# Minibinder variants against arsenite methyltransferase

The target was arsenite methyltransferase.

Target sequence: MVENIDDLDDFLVDNQSIILQSIAEDLRACLPLEAMAPSETMAVQKTSQKSLPTVHVDAFLYDEETVDSLCEVGKMSRNYCLDCASHRTAPLEFISHSFSILELQFLFQTVLPDLTGKQVIDVGSRLGAVLYGGYLYSAAAQLVGIEISSEFVKLQTMTVEKYGFSDRIQVIHADIRSQAALVQNADVLIMNNVFEYFMEPSDQMQAWQFISHNFRKKGALLVTVPSIQEAHAVLQENVSLEMLPLCQWIEEVPLDYTVYIKNDTDADSLKQIHLYRVL

Starting binder sequence: RELRRRIKEALKELREAMKELLKKFKQMGDDASDEDDKQFPARIKQLIEEQRKILREYRALKKQ

Modelled complex:
Amino acid sequence: MVENIDDLDDFLVDNQSIILQSIAEDLRACLPLEAMAPSETMAVQKTSQKSLPTVHVDAFLYDEETVDSLCEVGKMSRNYCLDCASHRTAPLEFISHSFSILELQFLFQTVLPDLTGKQVIDVGSRLGAVLYGGYLYSAAAQLVGIEISSEFVKLQTMTVEKYGFSDRIQVIHADIRSQAALVQNADVLIMNNVFEYFMEPSDQMQAWQFISHNFRKKGALLVTVPSIQEAHAVLQENVSLEMLPLCQWIEEVPLDYTVYIKNDTDADSLKQIHLYRVL
Amino acid sequence: RELRRRIKEALKELREAMKELLKKFKQMGDDASDEDDKQFPARIKQLIEEQRKILREYRALKKQ
Repeated sequence: MVENIDDLDDFLVDNQSIILQSIAEDLRACLPLEAMAPSETMAVQKTSQKSLPTVHVDAFLYDEETVDSLCEVGKMSRNYCLDCASHRTAPLEFISHSFSILELQFLFQTVLPDLTGKQVIDVGSRLGAVLYGGYLYSAAAQLVGIEISSEFVKLQTMTVEKYGFSDRIQVIHADIRSQAALVQNADVLIMNNVFEYFMEPSDQMQAWQFISHNFRKKGALLVTVPSIQEAHAVLQENVSLEMLPLCQWIEEVPLDYTVYIKNDTDADSLKQIHLYRVL
Repeated sequence: RELRRRIKEALKELREAMKELLKKFKQMGDDASDEDDKQFPARIKQLIEEQRKILREYRALKKQ
């Protein structure tokens, strides 16, 4: 009985992922390997300053099979040599910290509850991965992306129109700090690496203060990567952070990462996803 | 049961239909007619809605 149910679930999820893979292919065609948006330059610099130089590959645009294919034909390299400092084999300077398709499946089918009639807001929606994943993997009534980069807004708008998703997806070209009503009315707020890599510390503090003051609907859900505690600890190294104590705002909801048995077992990437409920 | 087999076969047919639709859409590219551009999102949404219908039937079966 249970094994047959799992079989059909795998088939349904595989069918839904075909559209996401098609979207990723469309976006790759619009974002050549040598292209860089100004908003991504800061993220590349922070990554390079922290450790050995690496080429960051967006997890929604490039799954492992796609990376393998590009490496096989010589258009990408998994190896980056500090001694030769060659970027020719993997010159992807564009970085977007999107959820992979696997992470989107986990997020909408395991982490989040039934979203029928609910409004989901993705802060810093960038390529739109959360919006498309939420459209396909959930029953959310409305999925709203808030994005400050006009370049990413154009890409999301083109994709939404091409695939006919405008019945449930809206993309807003804005700074989240101008969208108090949306934040106040949201049932789910998603924040995937949204401030740390793209904003100066003082702006990050203001954004966290804005979220904590406006995202107050009791029982509403907040999803973050990384945990709020980790994000605030890093921010505290650069500014004096003044916020409400988290225990006066939200509580963490423990996640059981072992219940997601649909795909391979690399749970380490999934463990970066944290869920909170507004008190 | 025979119903579960039919559901799996229907999902397989939808998968192939989706692949073919997406392949045609990419082959047309910028050369698509105005009518094709208006109908393609509707066709994609139709296939998505068929999948959701099957999912609802599957979940109803799972509850039994």

All structures and binding outcomes below came from computational prediction, and none was measured.

## 1. Gln51Met

With Gln51Met, the binder was predicted to bind more loosely than the starting design, which remained the reference. Gln51, in the binder's second helix, had packed against target Asn15, and methionine touched both Asn15 and Gln16. The added contact did not help, perhaps because a nonpolar side chain poorly suited these amides.

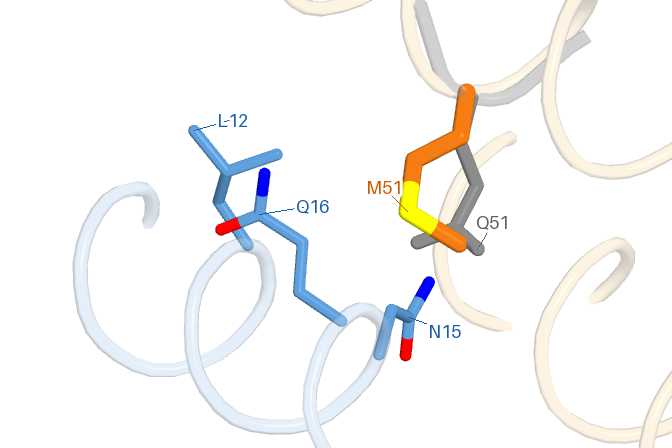
Gln51Met near target Leu12, Asn15 and Gln16, with the old side chain gray, the new one orange and target residues blue. Only one of the repeated predictions is pictured each time, with dashes for its possible hydrogen bonds; a bond that most other predictions lack is treated as absent in the text.

## 2. Lys26Tyr + Arg52Gln + Tyr58Asp

Relative to the reference, Lys26Tyr + Arg52Gln + Tyr58Asp greatly weakened the predicted association and was discarded. Binder Lys26 had hydrogen-bonded to target Ser22 and formed a salt bridge with Asp26. Binder Arg52 had bonded to the backbone of target Tyr135, and binder Tyr58 had rested on target Leu8 and Asp9. The variant could not be placed reliably on the target, and no single mutation could be blamed.

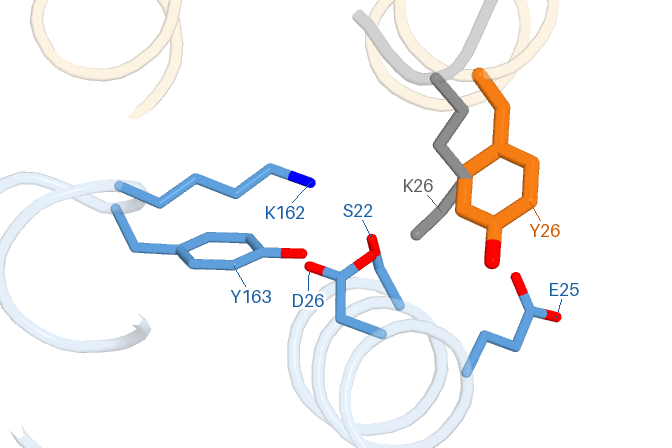
Lys26Tyr near target Ser22, Glu25, Asp26, Lys162 and Tyr163.

## 3. Ile44Phe

The binder bearing Ile44Phe underperformed the reference in the predictions and was dropped. Both side chains packed from the second helix against target Tyr163. The contacts did not explain the loss, although a rigid ring may have fitted less easily.

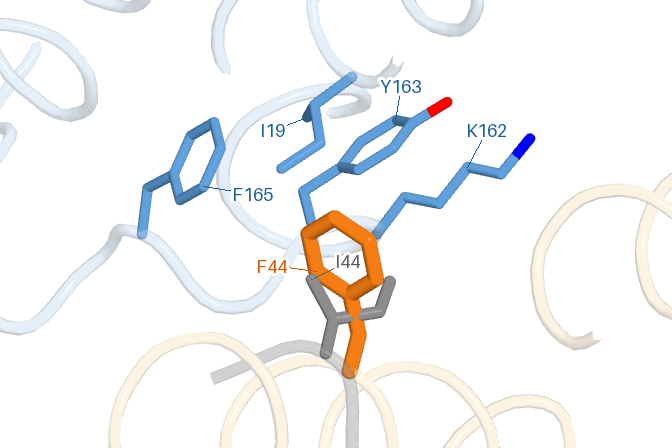
Ile44Phe near target Ile19, Lys162, Tyr163 and Phe165.

## 4. Leu22Ile

Leu22Ile made for a better predicted binder, which became the reference. Leucine, in the first helix, had touched target Ile18 and Ser22, whereas isoleucine touched only Ser22. Elsewhere, binder Phe40 gained packing against target Lys162 and Tyr163, suggesting an indirect benefit from a shift in how the binder sat.

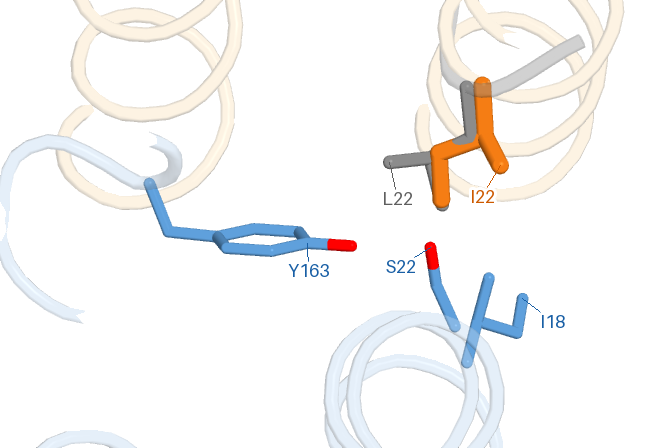
Leu22Ile near target Ile18, Ser22 and Tyr163.

## 5. Ile7Gly + Leu11Val + Arg15Trp

Introducing Ile7Gly + Leu11Val + Arg15Trp into the first helix sharply decreased predicted affinity, and the reference stood. Binder position 7 only grazed target Leu8 with either residue, while binder Val11 added packing on target Phe11 and Leu12. Binder Trp15 still touched target Asn15 and Ile18 but lost arginine's packing on Phe11, salt bridge to Asp14 and hydrogen bond to Asn15. Binder Gln51 also lost a hydrogen bond to target Asn15. These losses, or helix destabilization by glycine, may have contributed, but the effects could not be separated.

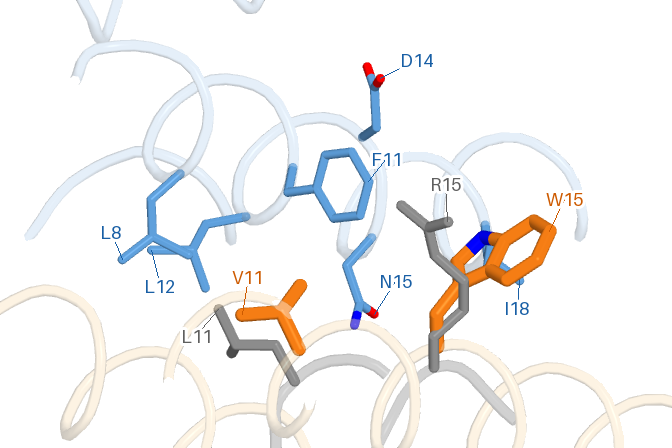
Arg15Trp and Leu11Val near target Leu8, Phe11, Leu12, Asp14, Asn15 and Ile18.

## 6. Ile44Met

The Ile44Met variant was predicted to bind on par with the reference and was not adopted. Methionine packed against target Ile19 and Tyr163, which isoleucine only brushed in this reference, but binder Lys45 lost a hydrogen bond to the backbone of target Gly164. A flexible chain appeared to be tolerated here better than the earlier aromatic ring.

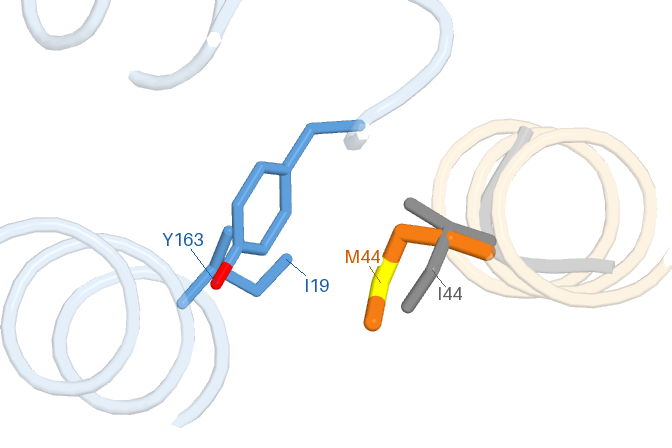
Ile44Met near target Ile19 and Tyr163.

## 7. Lys62Leu

Lys62Leu did not appreciably alter the predicted association, so the reference was kept. Near the end of the second helix, leucine packed on target Ile5 as lysine had. Among other shifts, binder Arg59 gained a salt bridge to target Asp9, while binder Arg15 lost its bridge to target Asp14. The charge at position 62 appeared dispensable.

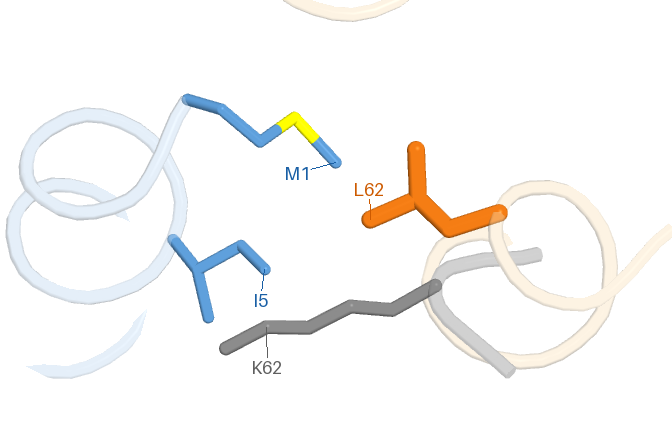
Lys62Leu near target Met1 and Ile5.

## 8. Ile48Trp

The binder bearing Ile48Trp fell short of the reference in predicted binding and was set aside. Isoleucine, midway along the second helix, had packed against target Ile19 and Leu136. Tryptophan instead touched target Tyr135 and Gln16, hydrogen-bonding to the latter, while binder Arg4, Arg15 and Lys45 lost contacts. The ring was probably too bulky for the hydrophobic site that isoleucine had occupied.

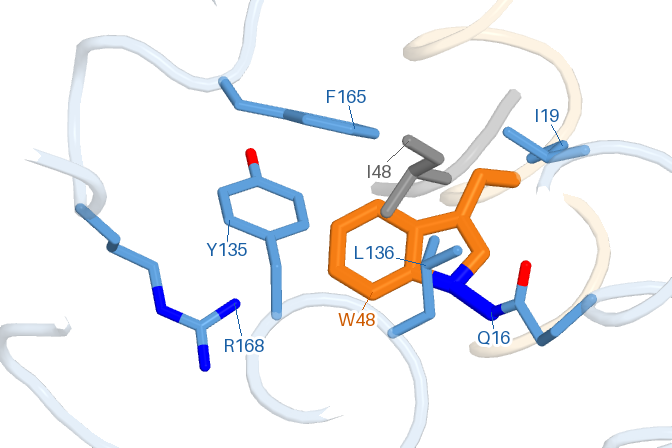
Ile48Trp near target Gln16, Ile19, Tyr135, Leu136, Phe165 and Arg168.

## 9. Phe25Asp

Against the target, Phe25Asp made for a better predicted binder and was carried forward. Phenylalanine, in the first helix, had packed against target Lys162, and aspartate formed a salt bridge with it. Pairing that charge apparently outweighed the nearby like charge of target Asp26. Other contacts also moved: binder Met18 gained packing on target Asn15, while binder Lys26 lost a salt bridge to target Glu25.

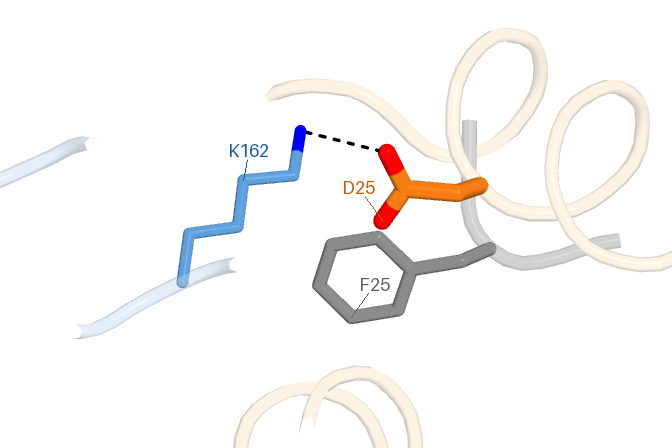
Phe25Asp near target Lys162.

## 10. Arg4Gly + Pro41Ala + Leu55Met

Introducing Arg4Gly + Pro41Ala + Leu55Met increased predicted affinity, and this variant became the reference. Binder Gly4 gave up arginine's salt bridge to target Asp6 and only grazed Leu8. Binder Ala41, like proline, lay in marginal contact with target Glu161 through Gly164. Binder Met55 kept leucine's packing on target Leu12 but not Leu8. The contacts did not account for the gain. Replacing proline may have steadied the second helix, but no mutation was tested alone.

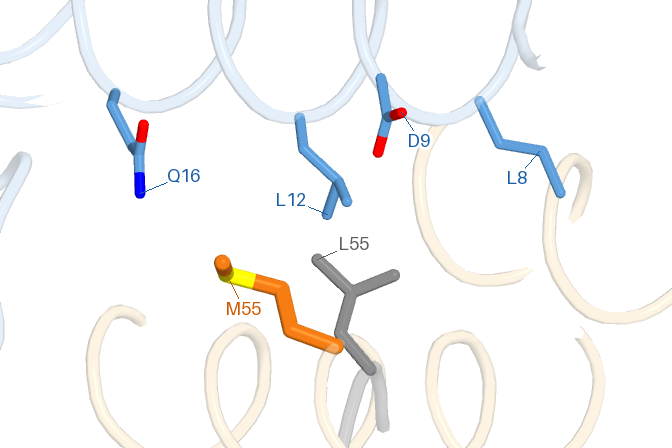
Leu55Met near target Leu8, Asp9, Leu12 and Gln16.

## 11. Gly4Met + Leu11Val + Gln51Leu

With Gly4Met + Leu11Val + Gln51Leu, predicted binding was looser, and the reference was retained. Binder position 4 stayed at the fringe of target Leu8. Binder Val11 packed more widely than leucine but lost the backbone hydrogen bond to target Asn15. Binder Leu51 touched target Gln16 in place of glutamine's packing on Leu12 and hydrogen bond to Asn15. The result was consistent with a preference for polar partners around target Asn15, without isolating a cause.

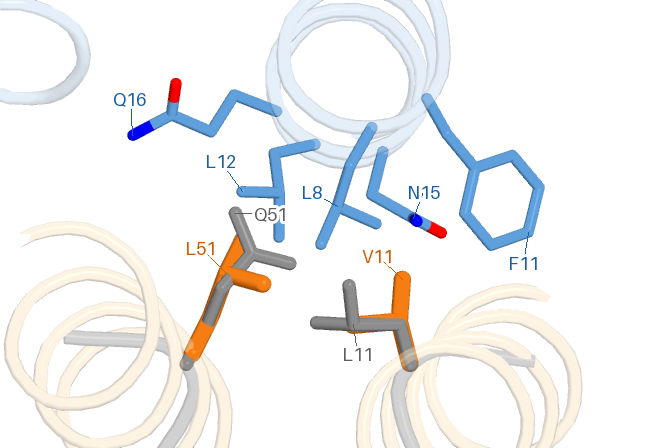
Leu11Val and Gln51Leu near target Leu8, Phe11, Leu12, Asn15 and Gln16.

## 12. Arg15Ile

Relative to the reference, Arg15Ile weakened the predicted association and was not kept. Isoleucine preserved packing on target Phe11, Asn15 and Ile18 but could form neither the salt bridge to Asp14 nor the hydrogen bond to Asn15. Binder Lys8, Leu11 and Met18 also lost contacts. Packing alone seemed insufficient at this position.

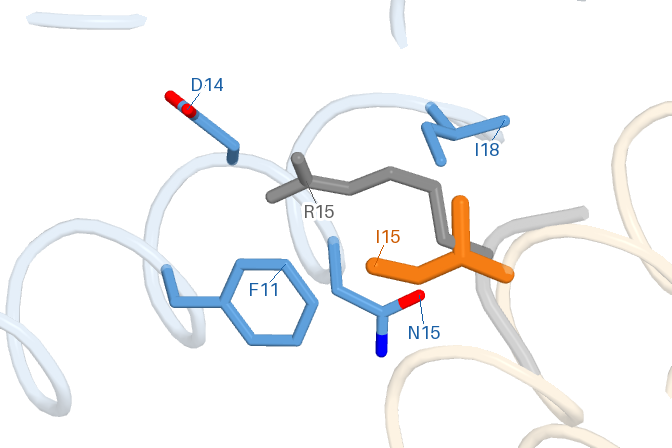
Arg15Ile near target Phe11, Asp14, Asn15 and Ile18.

## 13. Lys45His

The binder bearing Lys45His performed like the reference in the predictions and did not replace it. Histidine traded lysine's salt bridge with target Asp167 for a hydrogen bond to Tyr135, which binder Ile48 now also touched. The new contacts plausibly offset the lost charge pair.

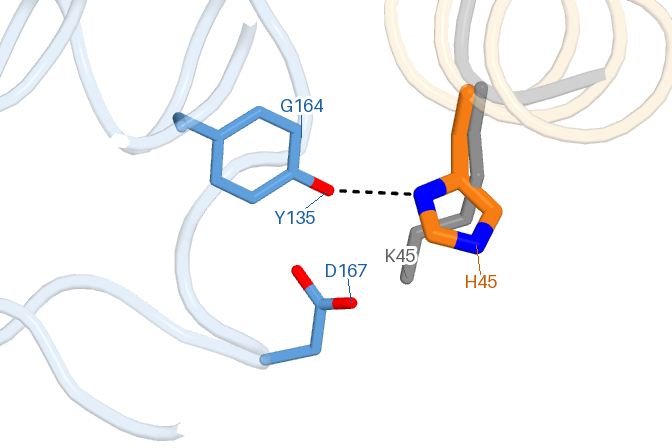
Lys45His near target Tyr135, Gly164 and Asp167.

## 14. Phe40Leu

Phe40Leu made for a worse predicted binder, so phenylalanine stayed. From the second helix, its ring had packed against target Lys162 and Tyr163, whereas leucine reached only Lys162. Losing the contact between aromatic side chains was the likely cost.

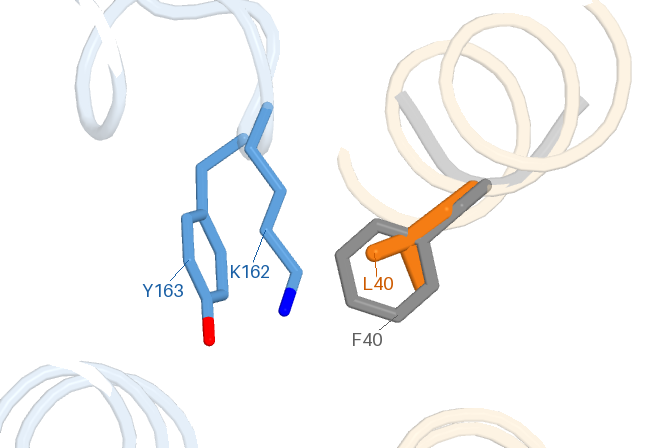
Phe40Leu near target Lys162 and Tyr163.

## 15. Lys62Ala

Introducing Lys62Ala left predicted affinity essentially unchanged, and lysine was retained. Alanine only brushed target Ile5, so lysine's packing there appeared to matter little. Binder Arg15 again lost its salt bridge to target Asp14 without a net penalty, suggesting that the value of that arginine did not rest on the bridge alone.

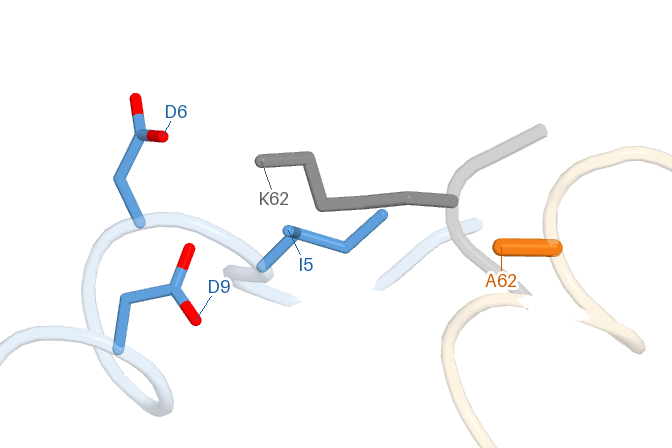
Lys62Ala near target Ile5, Asp6 and Asp9.

## 16. Arg59Lys

The Arg59Lys variant was predicted to bind about as tightly as the reference, which stood. Lysine preserved the salt bridge from the second helix to target Asp9 and added packing on Ile5. Either positive side chain appeared adequate.

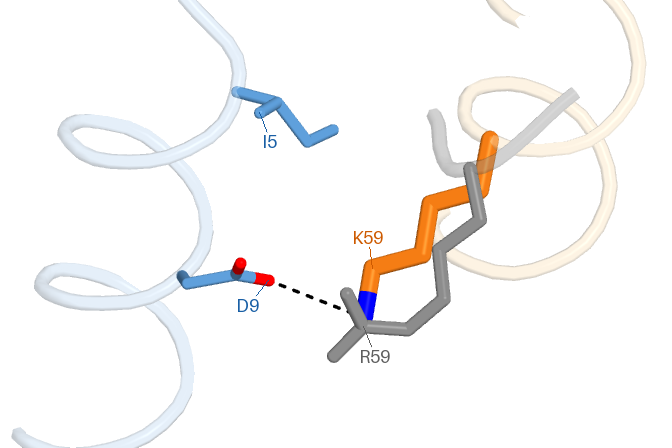
Arg59Lys near target Ile5 and Asp9.

## 17. Arg15Tyr

Relative to the reference, Arg15Tyr weakened the predicted association and was discarded. Tyrosine packed on target Asn15 and Ile18 but lost the Phe11 contact, the Asp14 salt bridge and the Asn15 hydrogen bond. Binder Met18 also shifted from target Asn15 to Ile18. Like the other replacements at this position, tyrosine lacked arginine's combination of packing and polar bonding, which probably explained the loss.

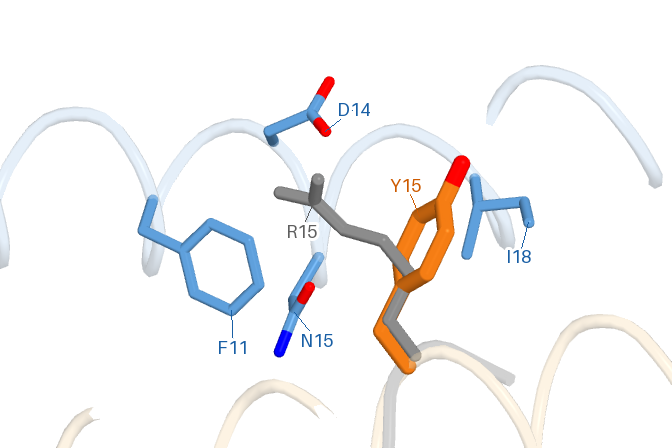
Arg15Tyr near target Phe11, Asp14, Asn15 and Ile18.

## Final design and target preferences

The best design was variant 10, which carried Arg4Gly + Leu22Ile + Phe25Asp + Pro41Ala + Leu55Met. It was predicted to bind far better than the starting design, and its interface was modelled with confidence.

Final binder sequence: RELGRRIKEALKELREAMKELIKKDKQMGDDASDEDDKQFAARIKQLIEEQRKIMREYRALKKQ

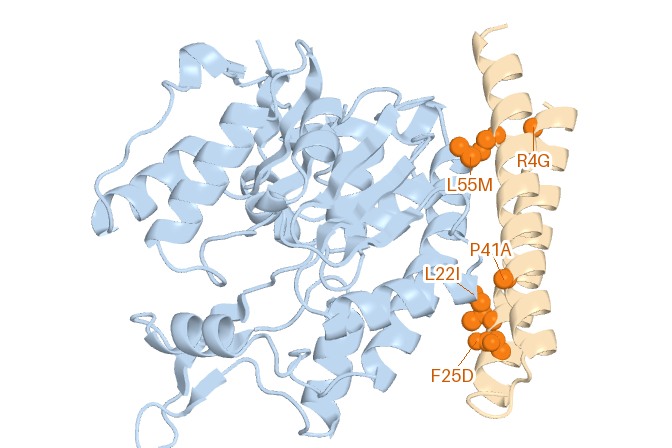
The final complex, with the target pale blue, the binder pale orange and side chains that differ from the start as orange spheres.

The predictions favored a binder that combined hydrophobic packing with well-placed polar groups. Around target Asp14 and Asn15, they favored arginine at binder position 15 and glutamine at 51. Near target Lys162 and Tyr163, they favored aspartate at binder position 25, phenylalanine at 40, and isoleucine or methionine at 44. Isoleucine was preferred at binder position 22, beside target Ser22, and at 48, against target Ile19, Leu136 and Phe165.

Binder Leu11, Lys26, Arg52, Met55 and Tyr58 also lined the interface but were changed only in combinations, so their individual importance remained uncertain. Binder position 45 accepted lysine or histidine, 59 accepted either arginine or lysine opposite target Asp9, and 62 tolerated leucine and alanine. The predictions argued against bulky rings at binder positions 44 and 48, shrinking the ring at 40 to leucine, and exchanging the polar side chains at 15 and 51 for hydrophobic or, at 15, aromatic ones.